Minibinder mutations against an SMI1/KNR4 family protein

The target is an SMI1/KNR4 family protein from Micrococcaceae.

Target sequence: MDSVVATAIDVLNAVRMPLGPGLSTTELANVEHEFGIEFSPDHAQLLSLVTPMGPGWADWRGDPNGIHERLSWPLDGVLYDVEHNAFWPNIWGPRPNDMATALRVGRESMQSVPTLIPLYAHRYVLAAPASEESSVFSVYQTEVIYYGRNIAAYFAAEFLGQPDSKPPIQIDFWSDLAQGRWL

Starting binder: MSKVEEILEKVEEYKKNVEKEHAAIHQEIDAAQDEELQEVRDALKLSFIAAMSSIDKIIEILSQ

Computed backbone of the complex, before any changes:
Amino acid sequence: MDSVVATAIDVLNAVRMPLGPGLSTTELANVEHEFGIEFSPDHAQLLSLVTPMGPGWADWRGDPNGIHERLSWPLDGVLYDVEHNAFWPNIWGPRPNDMATALRVGRESMQSVPTLIPLYAHRYVLAAPASEESSVFSVYQTEVIYYGRNIAAYFAAEFLGQPDSKPPIQIDFWSDLAQGRWL
Amino acid sequence: MSKVEEILEKVEEYKKNVEKEHAAIHQEIDAAQDEELQEVRDALKLSFIAAMSSIDKIIEILSQ
């Protein structure tokens, strides 16, 4: 067991989080195929050992429609801000005058952005292969907060009130939003 | 229109106002490019996400 995953589980146990059985190798493969995602190594290992239960947790066994909704949440939120809050990062080039074209460019531009996989509430884990440590973000529209360099740091921040004091420098769309580099 | 529907409309309008006011403050902070405002910016984002999550829960209850 990776030390990050062991630490993450220790945090969940310390706060007595209800934990169900981990996903089998077959269940993990079926989830990845059904939803077109690839869990980062630490995220996959966590889910193979335990499935946290209760309100807010992604339910990989019982709620496929909820998973689809949560997977679309980051893209839907970005496009909402393109339409309603003038969101347009410089790297997308000049903003088209026409709203339909702006939304199409935004959707196309987001295709190359690292995938976020839902974890808890609005917290998301970077999918493979973006980072071995699987950074965790909170995402609501284009308001993005960097919550931890890995799942263990995030659980300590969320459930023990122990924020990660020095997040790693990371160059991707989500970390740039968290740092305000695209506004 | 029922009272539930009336309150739902008011909550949805309140949500839009929260979004608008937050965006204005956040843009002003980012435009300033002032290192002293970074902790404020981070706290504002956290506050926004918490508020929006609570409002979304209220909307869910009213829509049942």
């Amino acid at each position: 067991m990776d030390s990050v995953v062991a630490t993450a589980i220790d945090v969940l146990n310390a706060v007595r989080m209800p934990l169900g059985p981990g996903l089998s190798t077959t269940e993990l493969a079926n989830v990845e195929h059904e939803f077109g995602i690839e869990f980062s190594p630490d995220h996959a290992q966590l889910l193979s050992l335990v499935t946290p239960m209760g309100p807010g947790w992604a339910d990989w066994r019982g709620d496929p429609n909820g998973i689809h909704e949560r997977l679309s949440w980051p893209l839907d939120g970005v496009l909402y801000d393109v339409e309603h809050n003038a969101f347009w990062p410089n790297i997308w080039g000049p903003r088209p005058n026409d709203m339909a074209t702006a939304l199409r460019v935004g959707r196309e531009s987001m295709q190359s952005v690292p995938t976020l996989i839902p974890l808890y509430a609005h917290r998301y884990v970077l999918a493979a292969p973006a980072s071995e440590e699987s950074s965790v973000f909170s995402v609501y529209q284009t308001e993005v907060i960097y919550y931890g360099r890995n799942i263990a740091a995030y659980f300590a921040a969320e459930f023990l009130g122990q924020p990660d004091s020095k997040p790693p420098i990371q160059i991707d769309f989500w970390s740039d939003l968290a740092q305000g580099r695209w506004l | 229109m029922s009272k539930v529907e009336e309150i739902l409309e008011k909550v949805e309008e309140y949500k839009k106002n929260v979004e608008k006011e937050h965006a204005a403050i956040h843009q002003e902070i980012d435009a300033a490019q002032d290192e002293e405002l970074q902790e404020v910016r981070d706290a504002l984002k956290l506050s926004f996400i918490a508020a929006m999550s609570s409002i979304d829960k209220i909307i869910e209850i009213l829509s049942q």

Every structure and outcome here comes from computational prediction, and none is measured.

Round 1 applies L46H+F48H+D56E to the starting binder, the initial parent sequence. On its second helix, Leu46 rests against target Ile145, Phe48 against target Glu143, and Asp56 hydrogen-bonds to target Tyr140. Computed binding goes down. The variant cannot be placed reliably, perhaps because polar histidines substitute poorly for hydrophobic side chains.

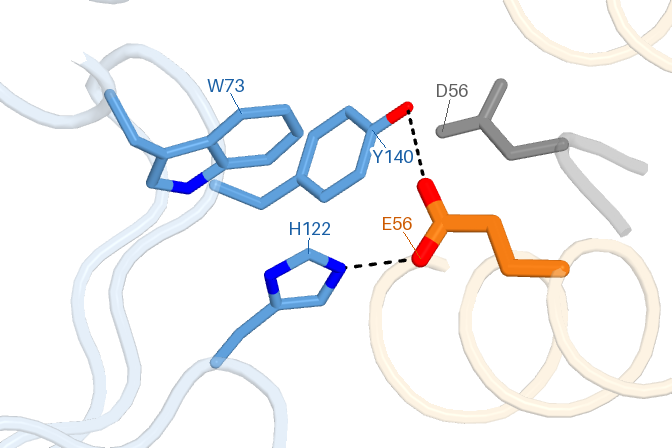
D56E, with the old side chain gray, the new one orange, and target Trp73, His122 and Tyr140 blue. Dashes in these pictures mark polar contacts in a single prediction; the text counts only contacts that most of the models share.

Round 2 tries K16S+A23F on the first helix, where Lys16 has no lasting partner and Ala23 grazes target Asn85. The pair comes out behind in the prediction. Its binding position is uncertain, but phenylalanine may be too bulky or greasy for this polar spot.

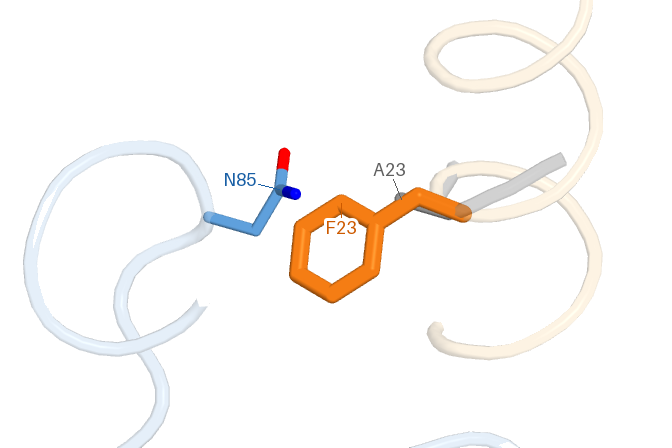
A23F overlaid on the parent's pose, beside target Asn85.

Round 3 makes K45A+F48D+D56S. Binder Lys45 hydrogen-bonds to the target backbone at Val144, Leu177 and Ala178 and lies against Ile145, while Phe48 and Asp56 meet target Glu143 and Tyr140. The variant is predicted to bind more weakly. No clear arrangement emerges; plausibly alanine forfeits lysine's hydrogen bonds and Asp48 repels the target glutamate.

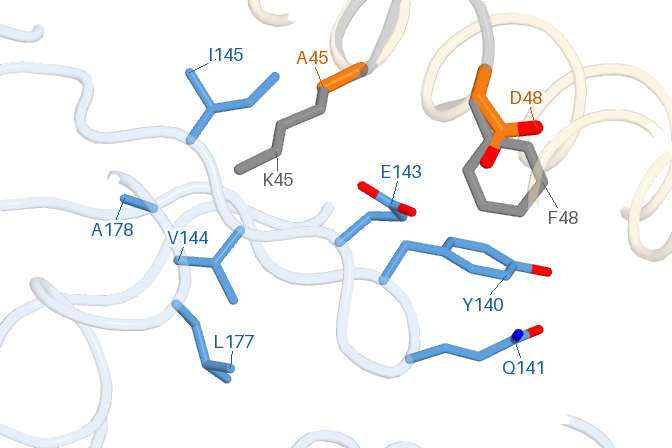
K45A+F48D overlaid on the parent's pose, near target Glu143, Val144, Ile145, Leu177 and Ala178.

Round 4, K45E+M52F, changes the same lysine along with Met52, which leans on target Tyr140. Computed binding drops. The new contacts are uncertain, though glutamate's inability to donate hydrogen bonds to backbone carbonyls is a likely factor.

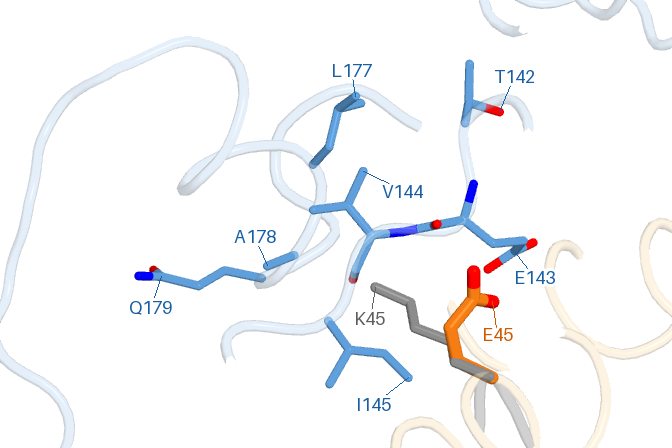
K45E overlaid on the parent's pose, near target Val144, Leu177 and Ala178.

In round 5, H26F+K45M replaces His26, hydrogen-bonded to target Glu143, and the backbone-binding Lys45. The prediction puts it behind the parent sequence, without a settled position. Methionine approximates lysine's shape but lacks its amine, hinting that shape alone is insufficient, although H26F could also be responsible.

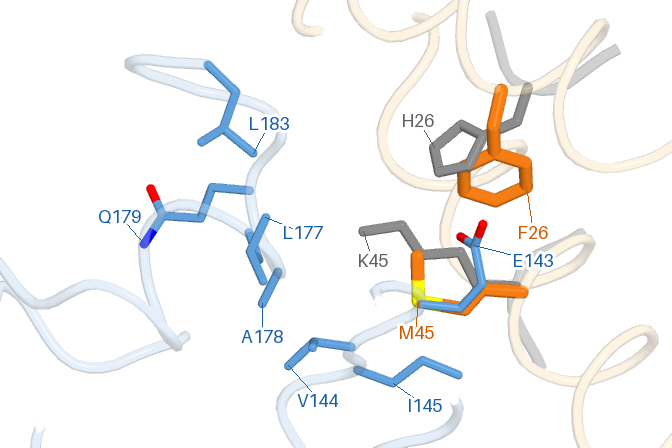
H26F+K45M near target Glu143, Val144, Ile145 and Leu183.

Round 6 tests H26R+I49D, changing that histidine beside target Glu143 and also Ile49, which sits against target Tyr140 and Ile145. Predicted binding weakens. No dependable complex forms, possibly because burying aspartate against these hydrophobic side chains is costly.

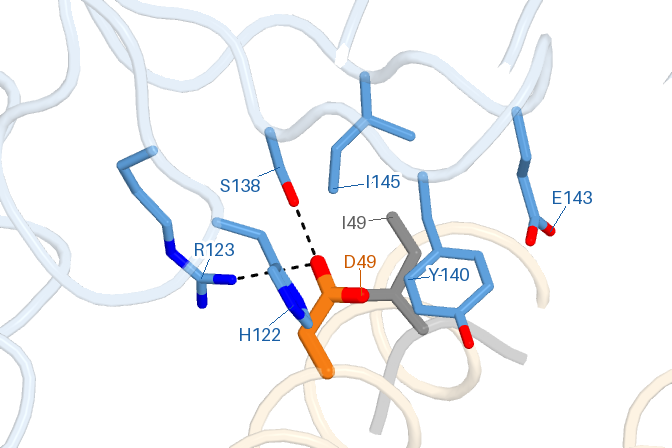
I49D near target Arg123, Tyr140, Glu143 and Ile145.

Round 7 makes A23Y+I49K, replacing the alanine near target Asn85 and the isoleucine on target Tyr140 and Ile145. It comes out behind in the prediction. Its contacts are unresolved, but both charges at binder position 49 have now accompanied losses, suggesting a need for a nonpolar side chain.

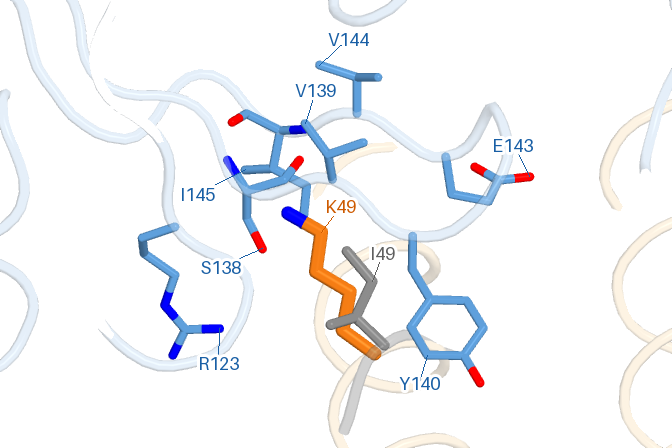
I49K overlaid on the parent's pose, near target Arg123, Tyr140 and Ile145.

Round 8 combines K15F+H26I+R41L. Lys15 brushes target Tyr140, His26 bonds to target Glu143, and Arg41 skims the target from Leu177 to Gly180. Computed binding falls. Losing polar groups may matter, but without a trustworthy placement the cause remains open.

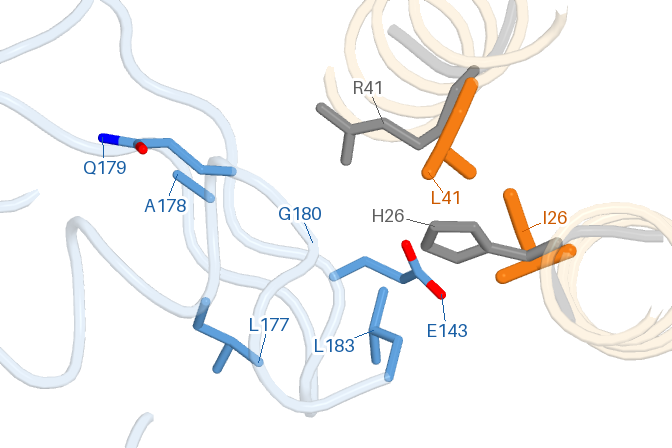
H26I+R41L near target Glu143, Leu177, Gly180 and Leu183.

Round 9, K45Y+M52I, replaces the lysine bonded to the target backbone and the methionine on target Tyr140. Weaker binding is predicted, so the starting binder remains the parent sequence. The geometry is again uncertain. Every replacement of Lys45 has accompanied a loss, which implicates its amine, although none is tested alone.

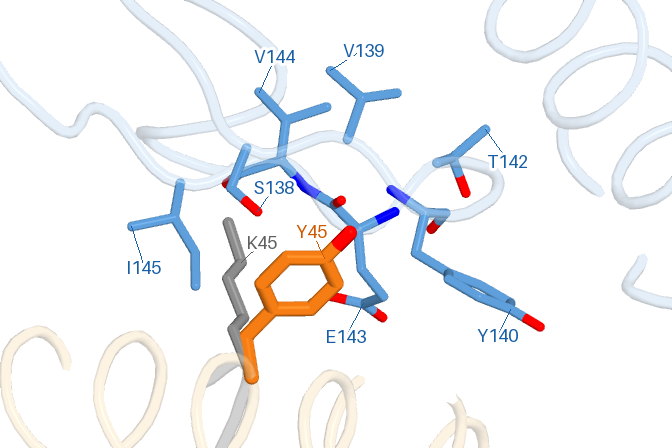
K45Y overlaid on the parent's pose, near target Glu143, Val144 and Ile145.

Round 10 tries A23K+R41Y, where Ala23 lightly touches target Asn85 and Arg41 the target's Leu177 to Gly180 stretch. Computed binding goes up, and both mutations enter the parent sequence. Lys23 forms salt bridges with target Asp81 and Glu143 and lies along Asn85, while Tyr41 settles on target Gly180. Charge pairing probably supplies what the aromatics at position 23 could not, though the tyrosine may share the credit.

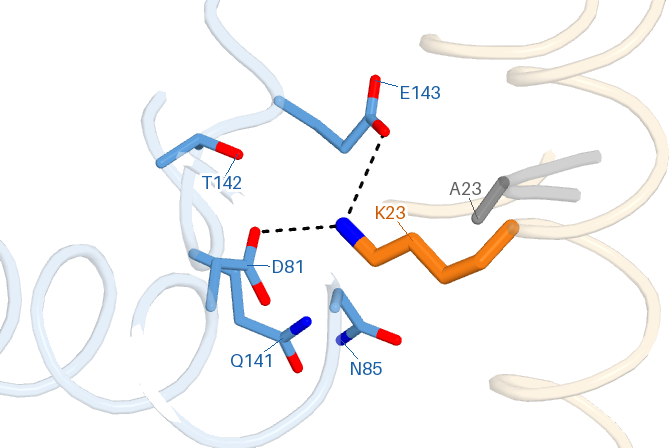
A23K near target Asp81, Asn85 and Glu143.

Round 11 makes K23H+L46A, changing that salt-bridging lysine and the leucine on target Ile145. The variant comes out far behind in the prediction and is dropped. It has no reliable placement. Histidine, shorter and mostly neutral, probably cannot bridge the target's acids, and alanine would cover less of Ile145.

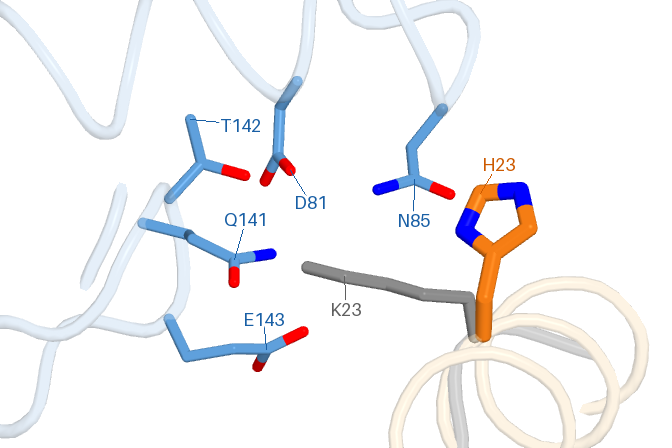
K23H overlaid on the parent's pose, near target Asp81, Asn85 and Glu143.

Round 12 tests E19D+H26K+D42Q. Glu19 rests on target Tyr80 and hydrogen-bonds to it and Asn85, His26 bonds to target Glu143, and Asp42 has no consistent partner. The variant is predicted to bind more tightly and becomes the parent sequence. Asp19 bonds to target Asn85 and Gln141, despite approaching the like charge of Asp81. Lys26 and Gln42 only graze target Glu143 and Ala178, respectively. Binder Lys23 still touches target Glu143 but loses that salt bridge, and Tyr41 trades packing on target Gly180 for a hydrogen bond to Glu143. The shorter acid may suit the target's polar loops, but these mixed changes do not clearly explain the gain.

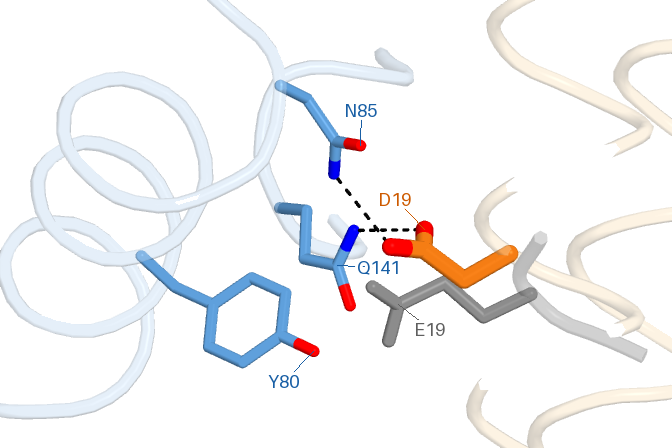
E19D near target Tyr80, Asn85 and Gln141.

Round 13 applies K26L+S47G. Lys26 is only loosely in touch with target Glu143, and Ser47 makes no stable contact. The pair comes out ahead in the prediction and is carried forward. Leu26 and Asp30 now lie against target Leu183, while Gly47 stays unengaged. Binder Lys23 recovers its salt bridge to target Glu143, and Tyr41 moves its hydrogen bond to the backbone of target Gly180. Leucine plausibly adds hydrophobic contact while leaving the glutamate to Lys23.

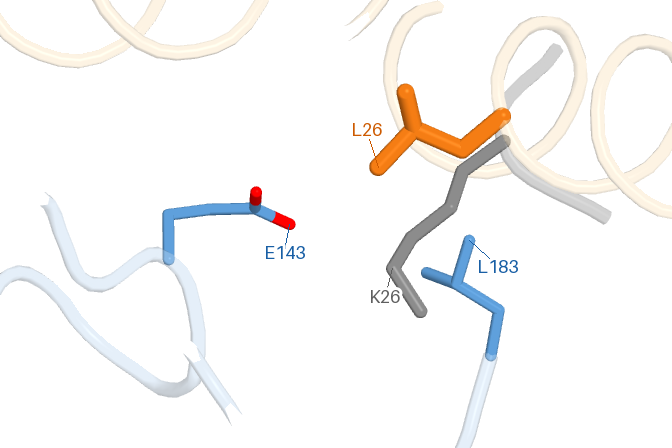
K26L near target Glu143 and Leu183.

Round 14, D30I+D34S, changes Asp30, against target Leu183, and Asp34, a loop residue with no regular partner. Computed binding goes down, and the parent sequence stands. Ile30 still meets target Leu183, but binder Leu26 and Tyr41 no longer do, so the branched side chain may displace its neighbours.

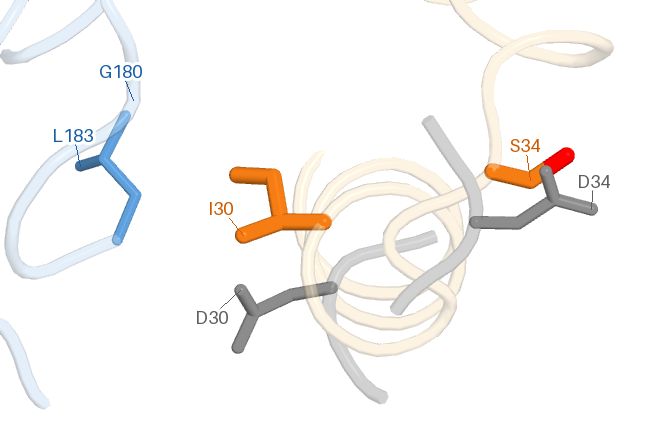
D30I+D34S with target Gly180 and Leu183.

Round 15 makes E21N+L26K+D30I. Glu21 has no persistent contact, while Leu26 and Asp30 touch target Leu183. The variant is predicted to bind more weakly and is set aside. Asn21 remains free and Ile30 keeps the contact with target Leu183. Lys26 hydrogen-bonds to target Thr142 and forms a salt bridge with Glu143, which binder Lys23 loses. Tyr41 switches its hydrogen bond from target Gly180 to Glu143. The lysines appear to compete for the same acid, although D30I may also contribute.

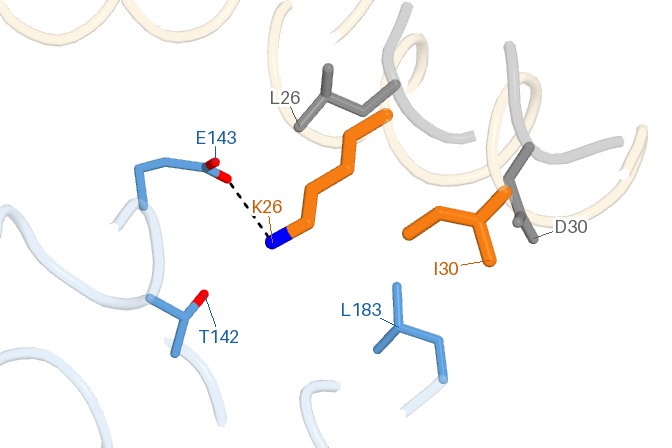
L26K+D30I near target Thr142, Glu143 and Leu183.

The best design is that of round 13, carrying E19D+A23K+H26L+R41Y+D42Q+S47G. It comes out far ahead of the start in the prediction, with a confidently modelled interface.

Final binder: MSKVEEILEKVEEYKKNVDKEHKAILQEIDAAQDEELQEVYQALKLGFIAAMSSIDKIIEILSQ

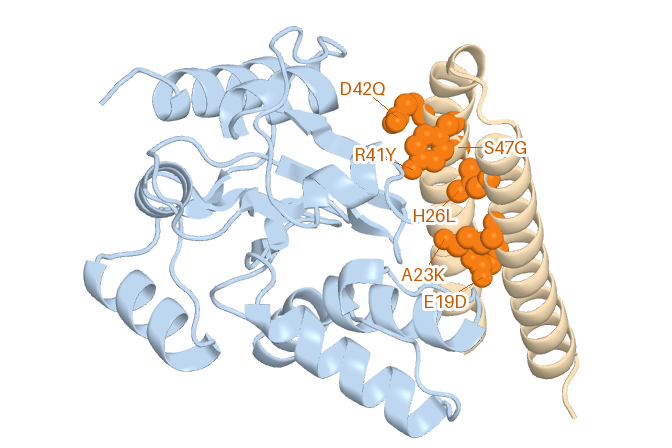
The final complex, with the target pale blue, the binder pale orange and side chains that differ from the start as orange spheres.

The predictions favor a binder that combines hydrophobic packing with well-placed lysines, though every mutation is tested in company and individual roles are inferred. On the second helix, they favor Lys45 bonding to the backbone of target Val144 and Ala178, with nonpolar Leu46, Phe48, Ile49 and Met52 covering target Tyr140, Glu143 and Ile145. Around that core, Tyr41 and Gln42 hydrogen-bond to the target backbone, and Ser53 and Asp56 to target His122 and Tyr140, respectively.

On the first helix, they favor a long, positive Lys23 between target Asp81 and Glu143, His22 bonding to that glutamate, and a short, polar Asp19 reaching target Asn85 and Gln141. Hydrophobic Leu26 shares target Leu183 with binder Asp30 and Tyr41. They disfavor variants that replace Lys45, put charge at binder positions 48 or 49, put a ring at 23 or isoleucine at 30, or trade Leu26 for a lysine that competes with Lys23.